The target is a 3'(2'),5'-bisphosphate nucleotidase CysQ family protein from Caulobacteraceae.

Target sequence: PIRVRERPADAVALVSHSISDEDALRLAARNGCTQWQGMDSSLKFCLIAEGRFDAYPRTGPTSEWDTAAGQAVLEAAGGRVLAEDGRPLAYGKPGFLNGPFSAIGA

Starting nanobody, numbered sequentially along the chain: QVQLQESGGGLVQAGGSLRLSCAASGNTFSTMVLGWYRQAPGKEREFVAAITSSGTTEYADSVKGRFTISRDNAKNTVYLQMNSLKPEDTAVYYCASLKDNYWGQGTQVTVSS

The two are predicted to dock like this:
Amino acid sequence: PIRVRERPADAVALVSHSISDEDALRLAARNGCTQWQGMDSSLKFCLIAEGRFDAYPRTGPTSEWDTAAGQAVLEAAGGRVLAEDGRPLAYGKPGFLNGPFSAIGA
Amino acid sequence: QVQLQESGGGLVQAGGSLRLSCAASGNTFSTMVLGWYRQAPGKEREFVAAITSSGTTEYADSVKGRFTISRDNAKNTVYLQMNSLKPEDTAVYYCASLKDNYWGQGTQVTVSS
């Protein structure tokens, strides 16, 4: 079984490979991370669930089918996926669209 | 390889000010995202402030309005101006390069009540 890691002092956020330094800093800081790594893989949820990274903040649009499997894997590993208001990312929304979210490990 | 060297720490009374400096070695300073972190005894290291190569800044909520980060690319130096200091600001302050995970040795700041 996989498990999120205890959050280290130099926690790492996964962000888009093409993200600007300004947006990366803002997203990392908002998620308690001191660094970031660019990643365009759909596997970001799994990487956090395996304890290799600490947060995946997303501001661009996604559909519920883009996030559901990854969220299930991450939550089973002890992580969380939170909407902008801090509540768990919900499903069954109109149009099956997500707003911004943060996928976090410990 | 980049080396970061902090200076300017010391003892100051509550309500006072200090200015920390962080000099970076090497020729990549102008592209770095630089920041300050602090660690009080028995606590986890926490973010204080950061500045991008374009001059965009971010601050922890606990220091907004009191601390100002700036950079001088000609001198390869980042600064943290700390005003209205509180005993809670007592910590070792570390300069860091956030994209490259380089850290300085730290400088002690002690704020007496």

All structures and binding effects described here are computed, and none is an experimental measurement.

The first variant applies E58D to CDR2 of the starting design, which serves as the template, and is predicted to impair binding. Binder E58 rests against L25 and R26 on a target helix, whereas the variant cannot be placed reliably on the target. Aspartate keeps the charge but is one methylene shorter, so reach may matter in this binding arrangement.

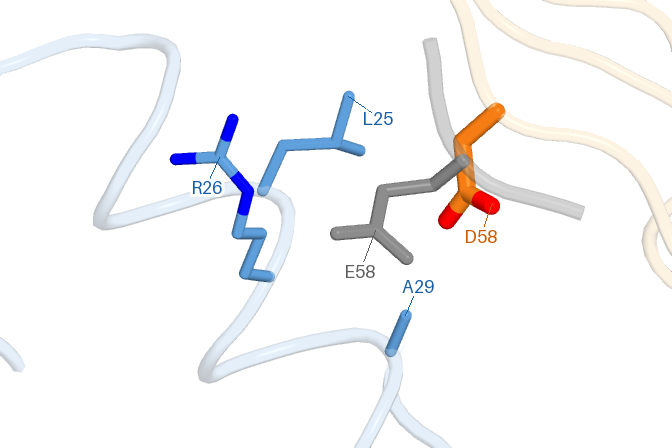
E58D near target L25, R26 and A29, with the old side chain in gray, the new one in orange and target residues in blue. Each close-up shows one of several predicted models, with close polar atoms joined by dashes; only those that persist from model to model count as bonds in the text.

The CDR3 edit L98Q comes out behind in the prediction. Binder L98 only grazes target L25, T34, Q35 and W36, yet with glutamine no dependable binding arrangement emerges. Such light contacts explain little, although a polar amide may be a poor fit beside the nonpolar L25 and W36.

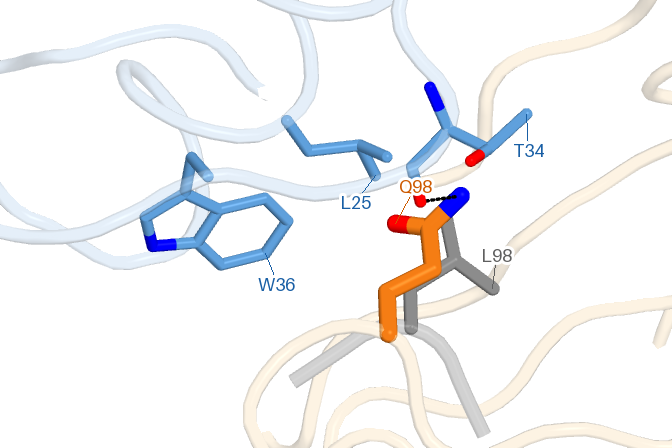
L98Q with target L25, T34 and W36.

E58W, in CDR2, is predicted to impair binding. The glutamate's contacts with target L25 and R26 give way to an uncertain placement of the whole nanobody. Since both aspartate and tryptophan do worse here, this template seems to prefer the length and flexibility of glutamate to a shorter acid or a bulky, neutral ring.

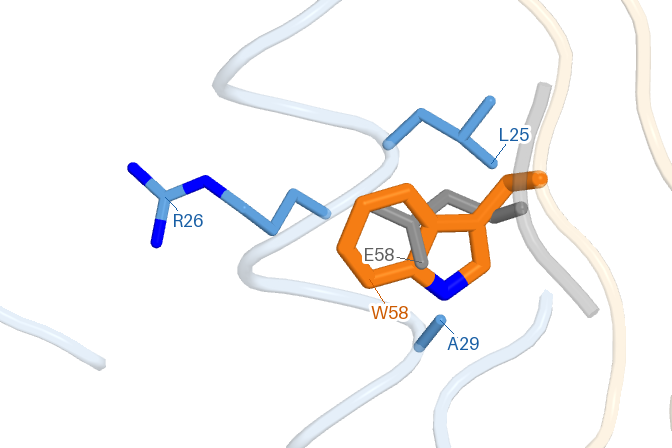
E58W with target L25, R26 and A29.

With T56R in CDR2, the variant comes out behind in the prediction. Binder T56 lies against target E22, which an arginine could in principle pair with. The modelled complex is too uncertain to show any such pairing, and the contacts leave the cause of the setback open.

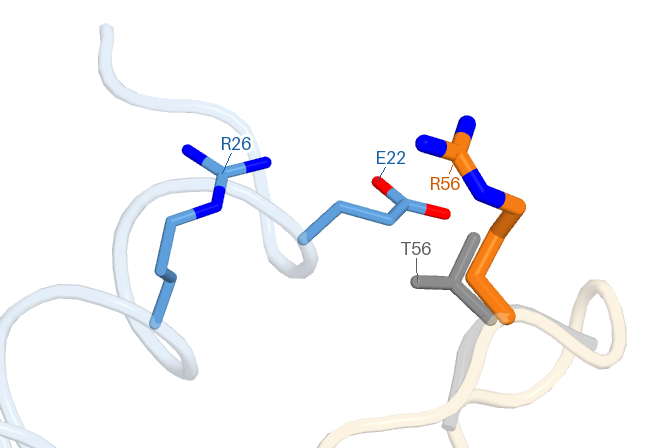
T56R with target E22 and R26.

A50Y, also in CDR2, is predicted to improve binding. Binder A50 touches only target L25, while tyrosine extends across L25, R26 and A29. Its ring plausibly covers a stretch of helix that a methyl group leaves exposed, including the nonpolar stem of R26.

The nanobody also shifts on the target. Binder V33 leaves target D21 and W36 for L25, and binder T52 loses contact with D21. In the framework, Y37 and R45 gain hydrogen bonds to the backbone of target C33 and A9, respectively. The benefit may therefore come from the new seating as well as from the ring itself. This variant becomes the template.

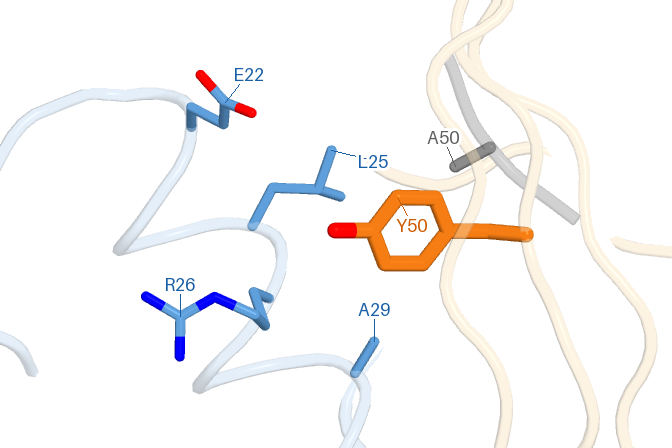
A50Y with target E22, L25, R26 and A29.

The CDR2 edit Y59R leaves predicted binding essentially unchanged. Binder Y59 forms a hydrogen bond to target R30 through its backbone, while the arginine variant makes only marginal contact with R30. The tyrosine side chain appears to contribute little directly, and the template is retained.

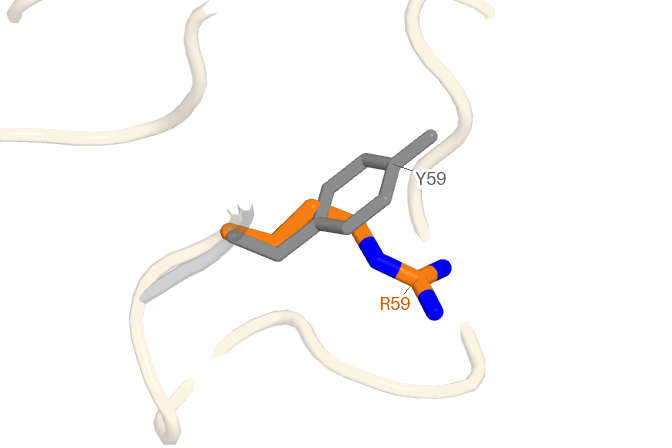
Y59R, with no target residue near enough to be drawn.

L98I, in CDR3, comes out level with the template in the prediction. In the shifted arrangement binder L98 sits against target L25, and isoleucine keeps that contact while adding T34. The two side chains are equally large and nonpolar, which may be why they are interchangeable. The added contact brings no clear advantage, so leucine stays.

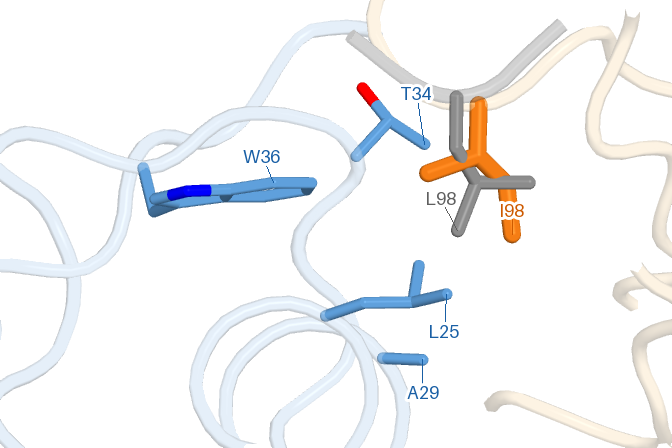
L98I with target L25, A29, T34 and W36.

For T28N in CDR1, the prediction shows no appreciable change in binding. Neither threonine nor asparagine makes a persistent contact with the target, as expected for a position outside the interface.

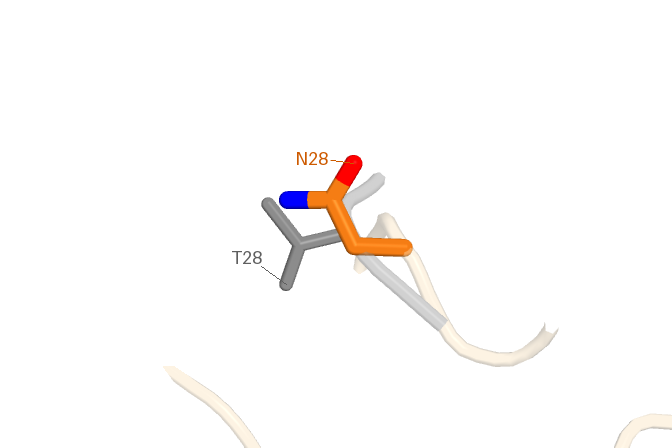
T28N, with no target residue within drawing range.

The CDR2 edit S54R is predicted to leave binding about the same. Binder S54 forms a hydrogen bond to target E22 in the starting design but has no lasting contact in the current template. Arginine reaches far enough to brush E22 without forming a salt bridge, and this fleeting approach seems to add little.

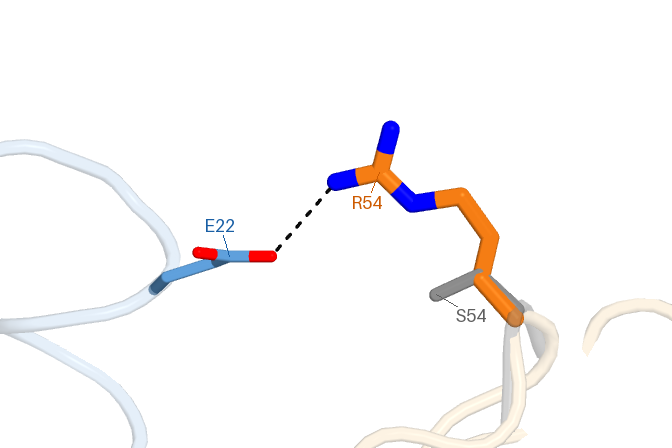
S54R with target E22.

Y50N, in CDR2, comes out far behind in the prediction. Where the template's tyrosine spans target L25, R26 and A29, the asparagine variant has no well-defined position on the target. A short, polar amide probably cannot replace the broad surface that the ring lays against the helix.

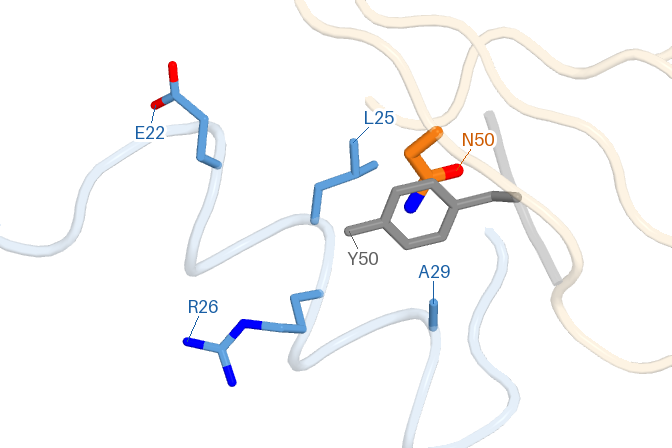
Y50N with target E22, L25, R26 and A29.

Y50R, at the same position, is predicted to impair binding severely. The tyrosine's contacts with target L25, R26 and A29 are again replaced by an unresolved binding arrangement. Arginine is long, so size alone does not appear sufficient. It is also flexible and would bring a positive charge close to target R26, both plausible disadvantages against a neutral, rigid ring.

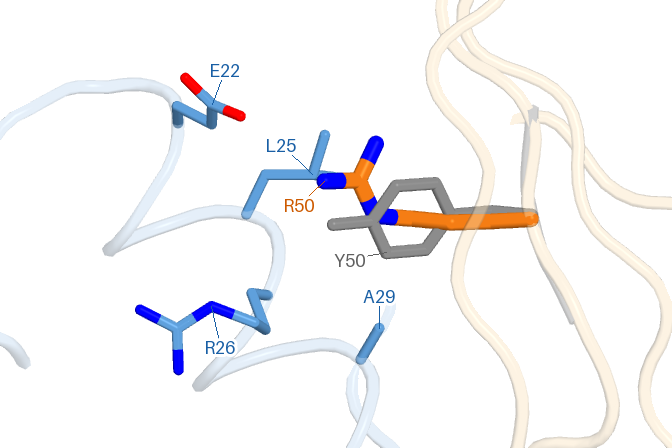
Y50R laid onto the template's binding arrangement, with target E22, L25, R26 and A29.

With T56K in CDR2, predicted binding holds steady. Binder T56 now makes only glancing contact with target E22, whereas lysine lies against it and forms a salt bridge. A charge pair at the edge of an interface often gains little over leaving both groups in water, which could account for the result. The edit is not carried forward.

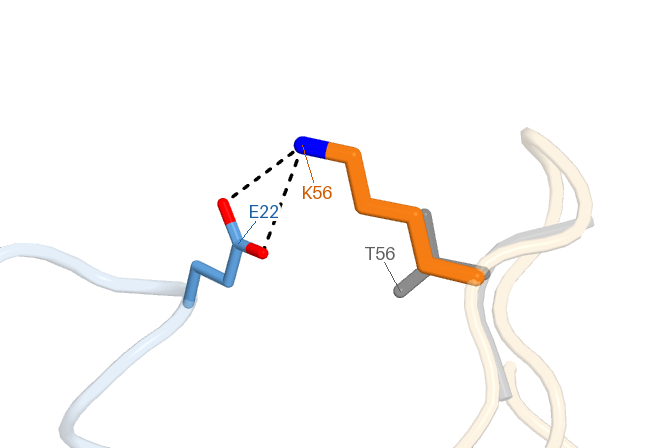
T56K with target E22.

The CDR3 edit N101T is predicted to improve binding greatly. In the template, binder N101 contacts target D10 and Q35 and forms a hydrogen bond to D10. Threonine still touches D10, but it also lies against T34 and forms hydrogen bonds to T34 and Q35. Elsewhere, binder R45 loses both its packing and its hydrogen bond with target A9.

A compact, branched side chain with a hydroxyl seems well suited to the place where a target loop runs into a strand, since it can pack closely and still satisfy polar partners. The new interactions apparently outweigh those lost. This variant, carrying A50Y and N101T, becomes the template.

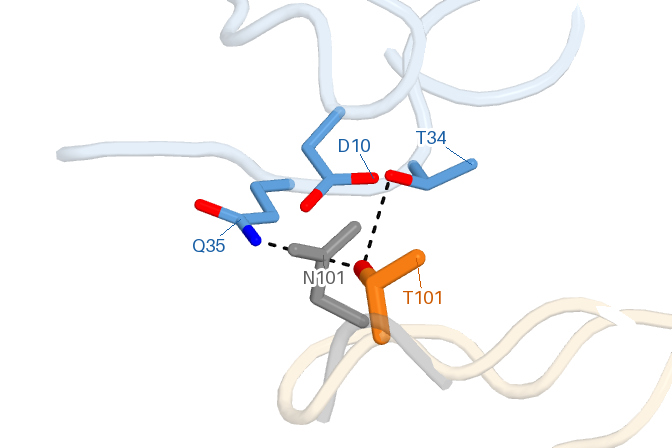
N101T with target D10, T34 and Q35.

Y50F, in CDR2, comes out behind in the prediction. Phenylalanine covers target L25, R26 and A29 just as tyrosine does, and binder E58 even gains a salt bridge with R26. The contacts therefore do not explain the decline. The edit removes only the hydroxyl, which suggests that this group contributes, although no hydrogen bond from it to the target is evident.

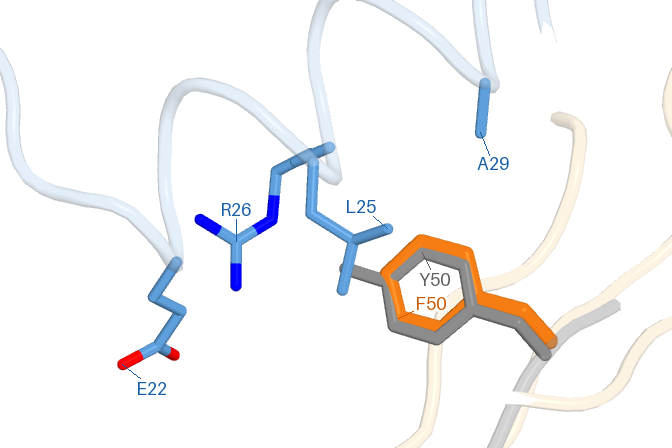
Y50F with target E22, L25, R26 and A29.

K99I, in CDR3, makes no clear difference to predicted binding. Both lysine and isoleucine lie against target W36 and share a main-chain hydrogen bond with target T34. Binder R45 regains its packing and hydrogen bond with target A9, without evident benefit. Position 99 seems to work through its backbone and the nonpolar part of its side chain, with no need for a charge. Lysine is retained.

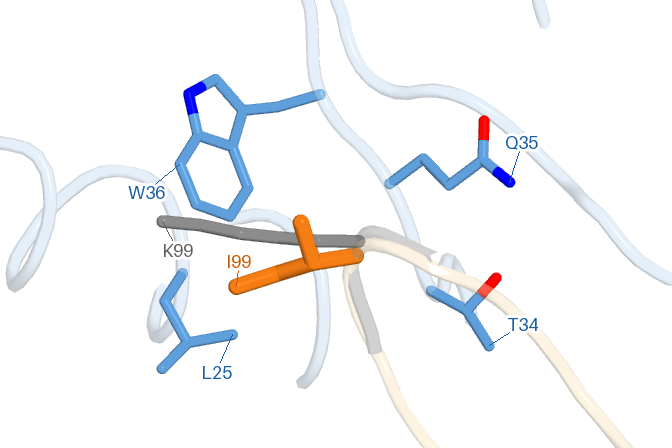
K99I with target L25, T34, Q35 and W36.

The CDR2 edit E58D, now applied to the template with Y50 and T101, comes out even in the prediction. Glutamate and aspartate both contact target R26 and form a salt bridge with R30. The same edit is predicted to impair binding in the starting design, where E58 lies against L25 and R26. R30 now appears to be within reach of either acid, which illustrates how an edit's effect can depend on the rest of the design. The template keeps glutamate.

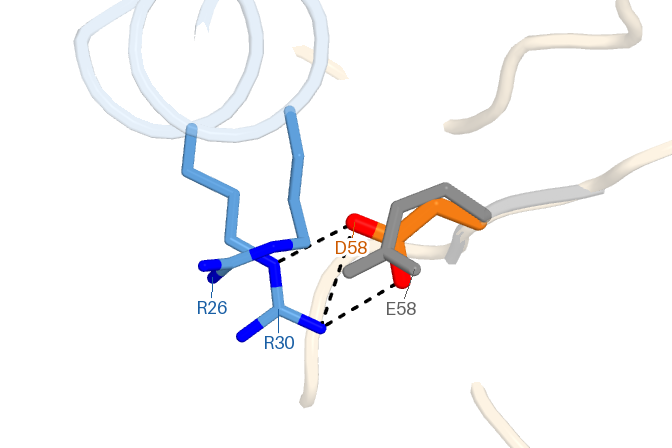
E58D with target R26 and R30.

The best design overall carries A50Y and N101T. It comes out far ahead of the starting design in the prediction, and its modelled interface is of moderate confidence.

Best design sequence: QVQLQESGGGLVQAGGSLRLSCAASGNTFSTMVLGWYRQAPGKEREFVAYITSSGTTEYADSVKGRFTISRDNAKNTVYLQMNSLKPEDTAVYYCASLKDTYWGQGTQVTVSS

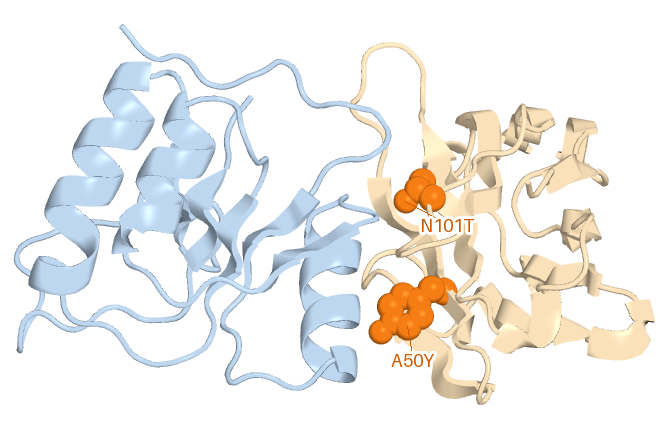
The complete complex, with the target in pale blue, the binder in pale orange and the side chains that differ from the start as orange spheres.

For this target, the predictions favor a binder that covers the helix face from L25 to R30 while engaging the adjacent loop and strand from G32 to W36. On the helix, binder position 50 does best with tyrosine, laid across target L25, R26 and A29. Phenylalanine and alanine are less favorable, and asparagine and arginine are much worse. Binder V33, F47 and L98 add nonpolar contact along this face, with leucine or isoleucine suiting position 98. Target R30 pairs with the binder's acidic residues at 58 and 61, and with the backbone of Y59.

At the loop and strand, the predictions favor threonine over asparagine at binder position 101, where it forms hydrogen bonds to target T34 and Q35. Position 99 supplies a backbone bond to T34 and contact with W36, using either lysine or isoleucine. The framework completes this side, with Y37 bonding to the backbone of target C33 and W103 to target D10.

Besides replacing Y50, the edits to avoid are glutamine at 98, tryptophan at 58 and arginine at 56, although these are assessed only in the starting design. Positive charge near target E22, from binder position 54 or 56, brings no predicted gain in binding even when a salt bridge forms.